Designing a minibinder against a Mycobacteriales thioesterase domain-containing protein

The target is a thioesterase domain-containing protein from Mycobacteriales.

Target sequence, possibly a single domain: MNKEQLQQMASGGTELMRLFVPQSPFVRLLGVRIEELTDDEAALRLPWRPELATVEDMVHGGAIAALADMTVMAAAWCGRELPGELRGVTTSLAMEFLQPARAEDLIGRGRPLRRGATLTAREVDIVTASGTHVAKALANYKVG

Starting binder: MSLAEYARKIINELKNQEYDEEEREQKALLLVFVYQAYKKRVEEGKGGSEEILEELKQEIRDVLGDEYDLD

The predicted pose of the binder on its target:
Amino acid sequence: MNKEQLQQMASGGTELMRLFVPQSPFVRLLGVRIEELTDDEAALRLPWRPELATVEDMVHGGAIAALADMTVMAAAWCGRELPGELRGVTTSLAMEFLQPARAEDLIGRGRPLRRGATLTAREVDIVTASGTHVAKALANYKVG
Amino acid sequence: MSLAEYARKIINELKNQEYDEEEREQKALLLVFVYQAYKKRVEEGKGGSEEILEELKQEIRDVLGDEYDLD
Repeated sequence: MNKEQLQQMASGGTELMRLFVPQSPFVRLLGVRIEELTDDEAALRLPWRPELATVEDMVHGGAIAALADMTVMAAAWCGRELPGELRGVTTSLAMEFLQPARAEDLIGRGRPLRRGATLTAREVDIVTASGTHVAKALANYKVG
Repeated sequence: MSLAEYARKIINELKNQEYDEEEREQKALLLVFVYQAYKKRVEEGKGGSEEILEELKQEIRDVLGDEYDLD
């Protein structure tokens, strides 16, 4: 990142997520990519591949839950100023699986909170690229 | 970990592990970002140490050279 790019950055938390997510080991293992990270949107993509299947071409519920957890993290950090301690953890994650997904990319979408909020419930939607609502997650994430 | 501790963690990773060009650049950008965030806090009197800031600056130059603007 050069000087001009640094001057055009969003909030510190959003920029941290843009820089951290591609390097996170489990994110890389699963193949998750940034779809959109701004102060107003936290979206991650899980590209389909056969290794994600539970049976045939049905996406494993565990992979869907992992995408949800990563999206919760991104939503918790995006839009906020960096704290003095760079620490964050999911403390709870509840999944509601609504429809199966077959051989399609999935997108997790969460809404950033711009306040320096403490532990709060966060909602993430998991949708296919074609728009099917596959799952919804409700989570608590603690920053600091 | 504090911003300074995180910067040193990345510095140590760059010293002790092999990365391809793209991965190394991604780590370098993260390192510089964390350093600039620490520098800003020190300059604003919100914590940290001028001494540690100067140490980090030199440590970053040692692993990344002069390619990135740290001032």

All structures and binding outcomes here are computed predictions, not measurements.

1. The first candidate swaps L to D at position 3, E to S at 23 and Q to E at 36, which probably leaves the binder holding the target far less tightly. Originally, binder L3 rests against target L86 and binder E23 forms a salt bridge with target R28, while Q36 has no stable partner. The candidate has no reliable placement, plausibly because it gives up both a hydrophobic contact and a charge pair. The starting binder remains the working design.

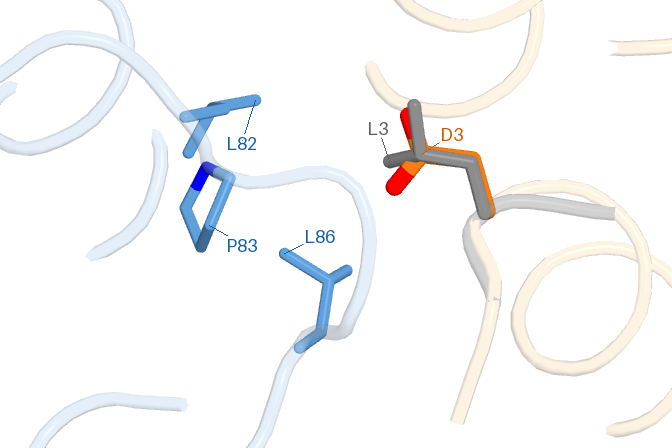
L to D at position 3, overlaid on the earlier pose, with the old side chain gray, the new one orange and target L82, P83 and L86 blue. Dashes in these pictures mark polar contacts in a single prediction; a bond that most other predictions lack is treated as absent in the text.

2. With Q to M at position 26, L to F at 30 and D to W at 69, predicted binding is far weaker than for the working design. Binder Q26 normally hydrogen-bonds through its backbone to target Q23, and L30 lies against target L19 and Q23. No convincing complex emerges. Phenylalanine may be too bulky at 30, though it is not tested alone.

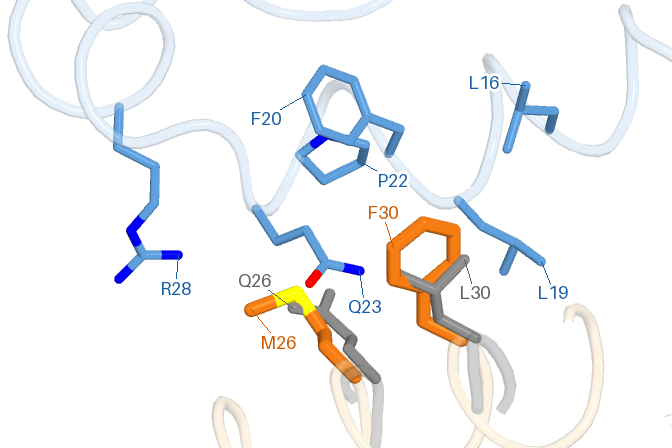
L to F at position 30 and Q to M at 26, near target L19, F20 and Q23.

3. The candidate with E to Y at position 23 is predicted to outperform the working design. The salt bridge to target R28 goes, but tyrosine lies against target R28 and Q23 and hydrogen-bonds to the latter's backbone. Binder Q26 trades its backbone bond to target Q23 for contact with P22, and binder L30 now reaches target F20. A broad ring with a polar tip seems to seat the binder's second helix better. The swap is kept.

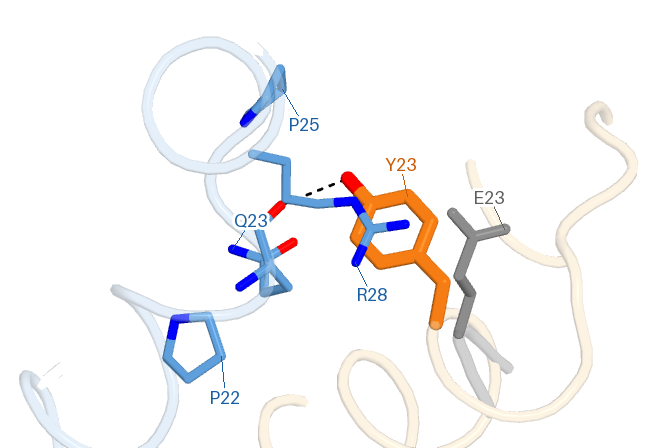
E to Y at position 23, with target P22, Q23, P25 and R28.

4. Once Q to D at position 26, L to M at 29 and Q to Y at 36 are in the sequence, expected affinity is much lower. In the working design, Q26 touches target P22 and hydrogen-bonds to R28, binder L29 only grazes the target, and Q36 makes no lasting contact. The candidate cannot be placed reliably, so the cause stays open.

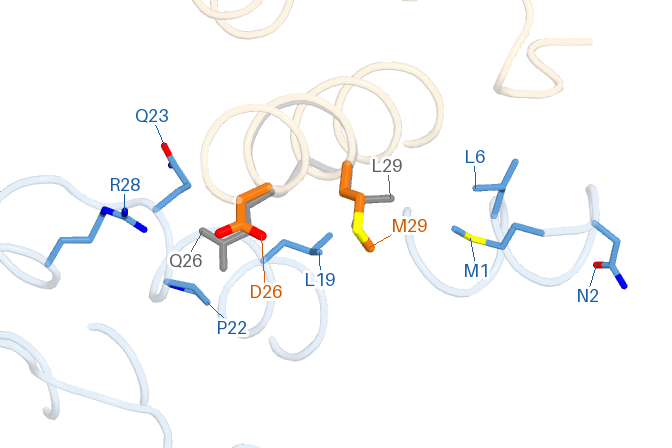
Q to D at position 26 and L to M at 29, near target L19, P22 and R28.

5. The model estimates that M to I at position 1, E to I at 25 and L to I at 30 sharply diminish binding. Binder M1 normally shares a main-chain hydrogen bond with target L86, L30 nestles against target L19, F20 and Q23, and E25 has no steady partner. No dependable pose remains. Isoleucine branches close to the backbone and may fit poorly at 30.

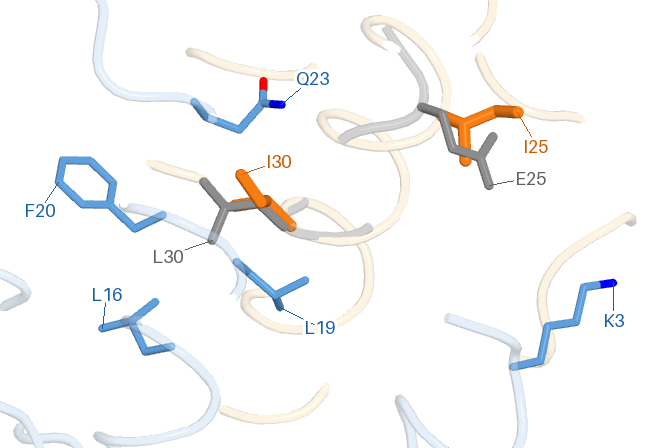
L to I at position 30 and E to I at 25, near target L19, F20 and Q23.

6. Swapping L to P at position 3, Y to W at 23 and F to H at 33 probably loosens binding greatly. All three positions meet the target, with binder F33 lying among target L6, E15, L16, L19 and L82. The candidate finds no trustworthy placement. Histidine may be too polar for those leucines, proline constrains the backbone, and tryptophan lacks tyrosine's hydroxyl.

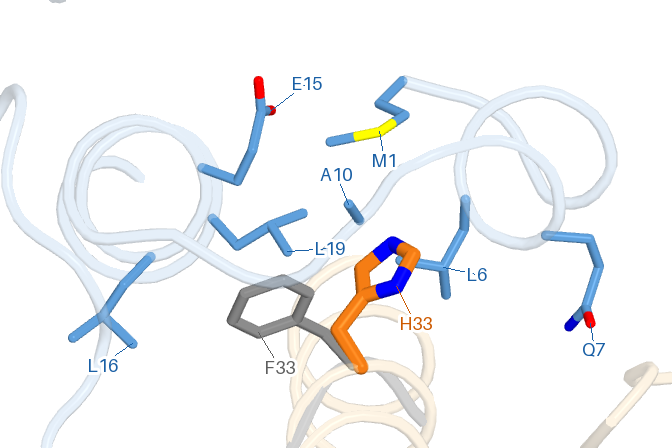
F to H at position 33, overlaid on the earlier pose, with target L6, E15, L16 and L19.

7. With Q to D at position 26, L to K at 29 and E to P at 50, modelled binding is stronger. Binder D26 still touches target P22 and turns the hydrogen bond with R28 into a salt bridge. Binder K29 only brushes target L19, and P50 has no steady contact. The charge pair may help, but nothing isolates it, and the same aspartate appears in candidate 4. All three swaps join the working design.

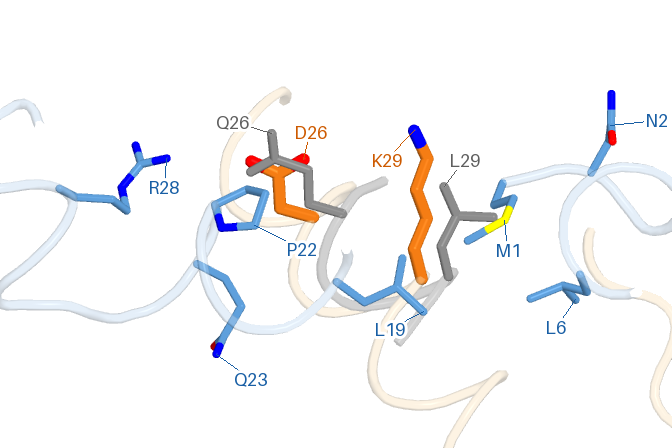
Q to D at position 26 and L to K at 29, near target L19, P22 and R28.

8. The candidate with Y to F at position 23, K to M at 29 and F to M at 33 falls far short of the working design in predicted binding. It has no reliable pose. Phenylalanine lacks the hydroxyl that presumably bonds to target Q23, and flexible methionine may poorly replace the ring lying against target G12, E15, L16, L19 and L82.

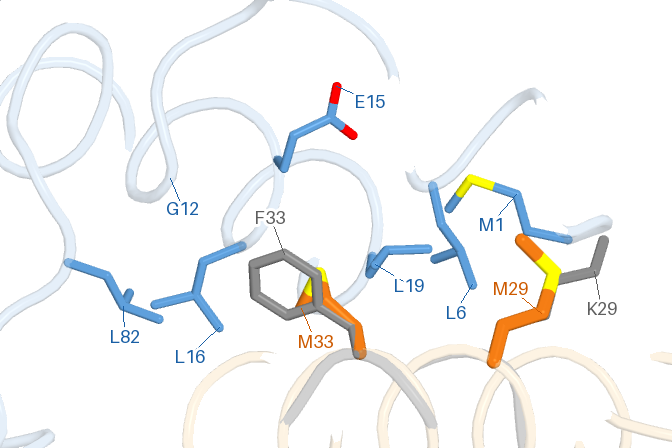
F to M at position 33 and K to M at 29, overlaid on the earlier pose, with target E15, L16, L19 and L82.

9. Once D to A at position 20 is made, predicted affinity is far lower. Either residue in this binder loop only skims target R28. However, binder Y23 loses its hydrogen bond and packing with target Q23, while D26 leaves target P22 and bonds through its backbone to target Q23. The aspartate may therefore act indirectly, by positioning the start of the second helix.

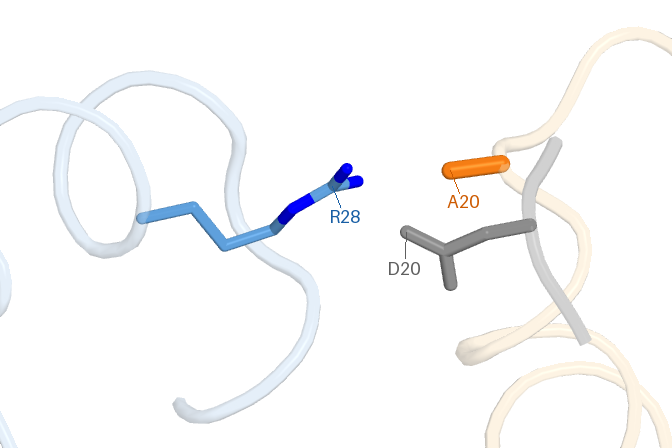
D to A at position 20, beside target R28.

10. By the model's estimate, Y to F at position 6, K to V at 29 and R to L at 41 greatly reduce binding. The binder adopts a different pose. Its Y6 normally meets target L86, whereas F6 meets target S92, A94 and L138. Position 41 moves from grazing target L82 and G84 to lying against E96, L98 and K136. These new contacts apparently do not make up for the original arrangement.

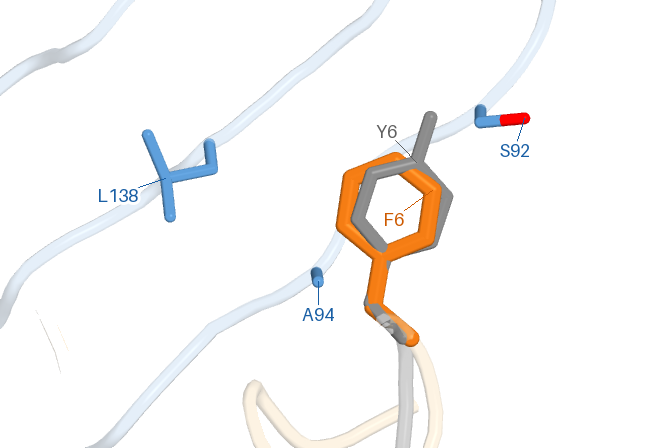
Y to F at position 6, with the old binder overlaid on the new pose beside target S92, A94 and L138.

11. Swapping L to I at position 3, K to R at 27 and Y to E at 68 probably leaves the binder much less tightly bound. Its I3 still meets target L86, and R27 keeps lysine's hydrogen bond to target Q23, though not its packing. The damage seems to lie nearby: binder D26 loses target P22 and the R28 salt bridge, and L30 loses target F20.

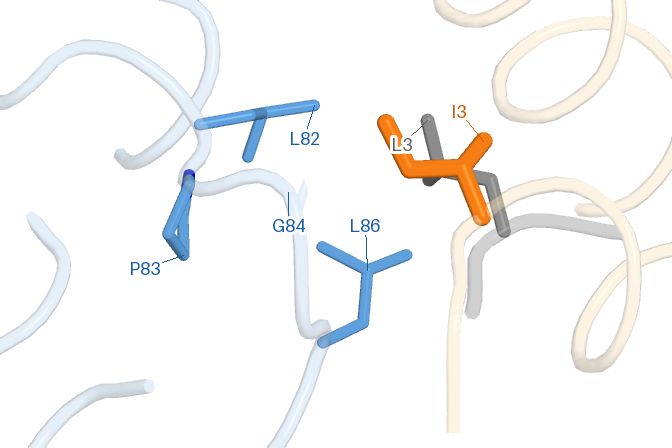
L to I at position 3, with target L82, P83, G84 and L86.

12. With L to I at position 30, F to M at 33 and R to H at 41, computed binding is far weaker. Binder residue 30 exchanges target F20 and Q23 for E15, while residue 33 leaves target L16, L19 and L82 and picks up M9. Binder Y23 also loses its hydrogen bond and its contact with target R28. The helix appears to slide, and fresh contacts from binder L3 and Y6 do not compensate.

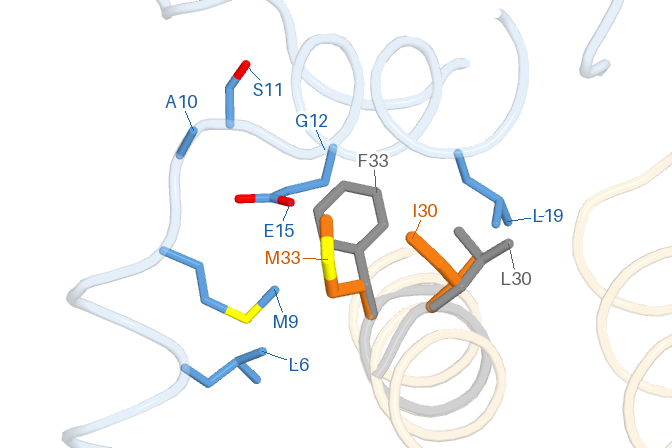
F to M at position 33 and L to I at 30, with the old binder overlaid on the new pose near target M9, G12, E15 and L19.

13. The candidate with S to A at position 2, Y to H at 6 and K to F at 27 is predicted to underperform by a wide margin. Binder S2 ordinarily bonds through its backbone to target E85, Y6 leans on target L86, and K27 hydrogen-bonds to target Q23. No credible placement survives, perhaps because phenylalanine cannot supply that last bond and histidine suits a leucine neighbour less well.

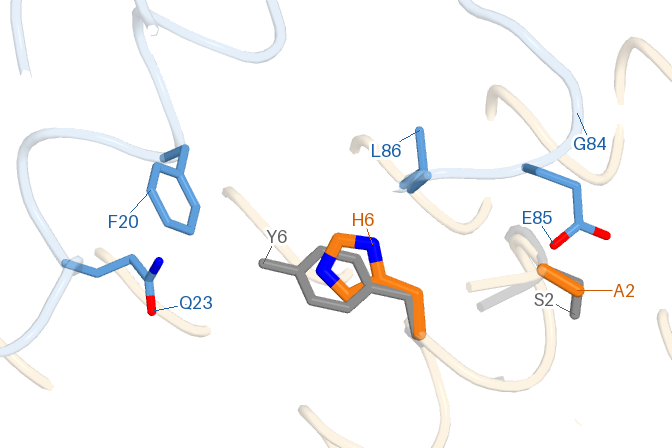
Y to H at position 6 and S to A at 2, overlaid on the earlier pose, with target G84, E85 and L86.

14. Once D to E at position 26, K to H at 27 and R to N at 41 are in, expected affinity is much lower. Binder E26 retains target P22 and the R28 salt bridge, and H27 still hydrogen-bonds to target Q23. Only the packing at 27 and the glancing contacts at 41 disappear, which hardly explains so large a drop.

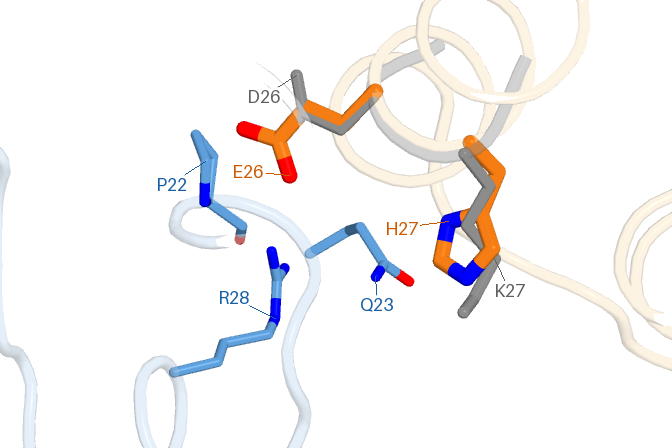
D to E at position 26 and K to H at 27, with target P22, Q23 and R28.

15. The model estimates that S to T at position 2, Y to F at 19 and D to Q at 26 boost binding. The restored glutamine touches target P22 and offers R28 a hydrogen bond in place of the salt bridge. Binder T2 loses serine's backbone bond to target E85, and F19 has no stable partner. The contacts do not explain the gain, but the salt bridge is evidently dispensable here. All three swaps are carried forward.

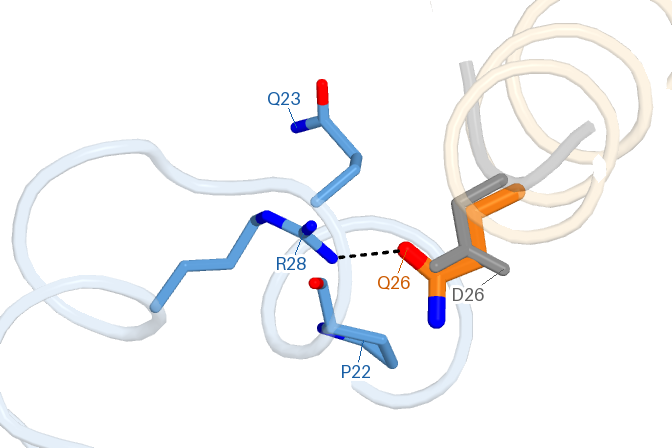
D to Q at position 26, with target P22, Q23 and R28.

16. Swapping K to D at position 27, R to Q at 41 and D to Y at 69 probably weakens binding greatly. In the working design, K27 lies along target Q23 and hydrogen-bonds to it, R41 rests on target G84, and D69 has no lasting contact. The candidate's position is uncertain. The shorter side chains at 27 and 41 may fail to reach their partners.

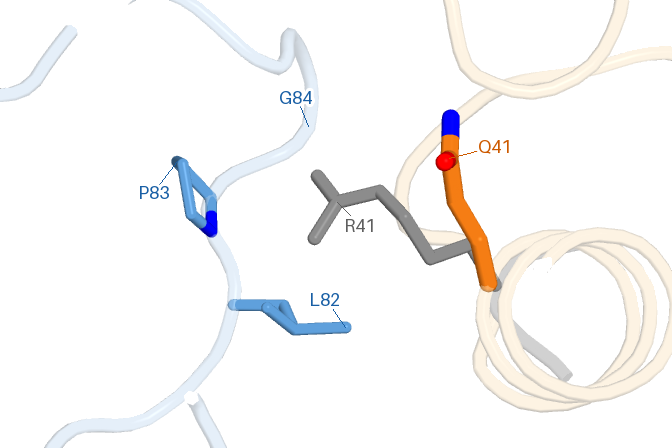
R to Q at position 41, near target L82, P83 and G84.

17. With Y to R at position 23, Q to D at 26 and Y to D at 68, predicted binding is far weaker. Binder R23 loses tyrosine's contacts with target Q23 and brings a positive charge close to target R28, where repulsion is likely. This time binder D26 meets target Q23 rather than P22 and R28, and binder L30 loses target F20.

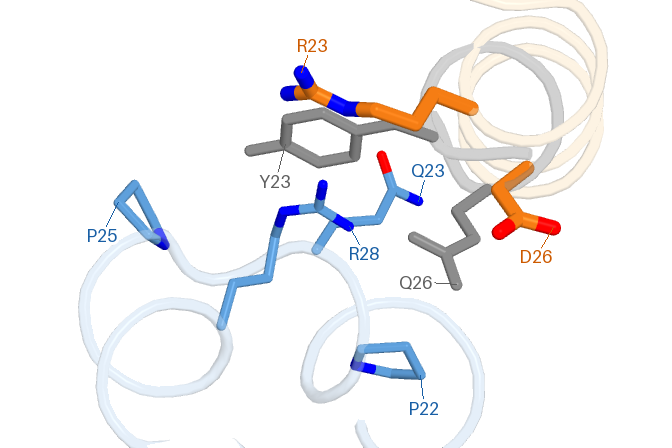
Y to R at position 23 and Q to D at 26, with target P22, Q23, P25 and R28.

The best design is candidate 15, predicted to bind far better than the start. It carries S to T at position 2, Y to F at 19, E to Y at 23, L to K at 29 and E to P at 50.

Final binder: MTLAEYARKIINELKNQEFDEEYREQKAKLLVFVYQAYKKRVEEGKGGSPEILEELKQEIRDVLGDEYDLD

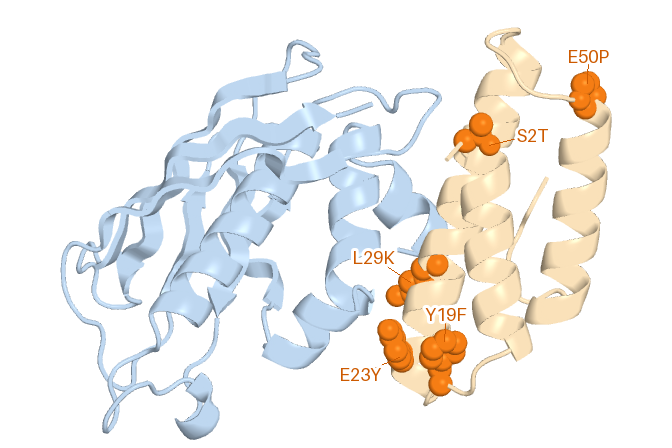
The final complex, with the target pale blue, the binder pale orange and side chains that differ from the start as orange spheres.

The predictions favor a binder helix that presents polar groups to target Q23 and R28 and hydrophobic ones to target L16, L19, F20 and L82. The clearest evidence, from single swaps, supports tyrosine over glutamate at binder position 23 and aspartate over alanine at 20. Position 26 accommodates glutamine or aspartate as a partner for target R28.

The remaining preferences come from combined swaps and are less certain. They favor a long hydrogen-bond donor, lysine, at 27, leucine at 30 and phenylalanine at 33 for the hydrophobic patch, and arginine at 41 beside target G84. The backbone of binder M1 holds the target's E85–L86 loop, with binder L3 and Y6 supplying nonpolar surface against L86. The predictions argue against a positive charge at 23, reshaping the side chains at 30 and 33, and assuming that a residue with little direct contact is free to change.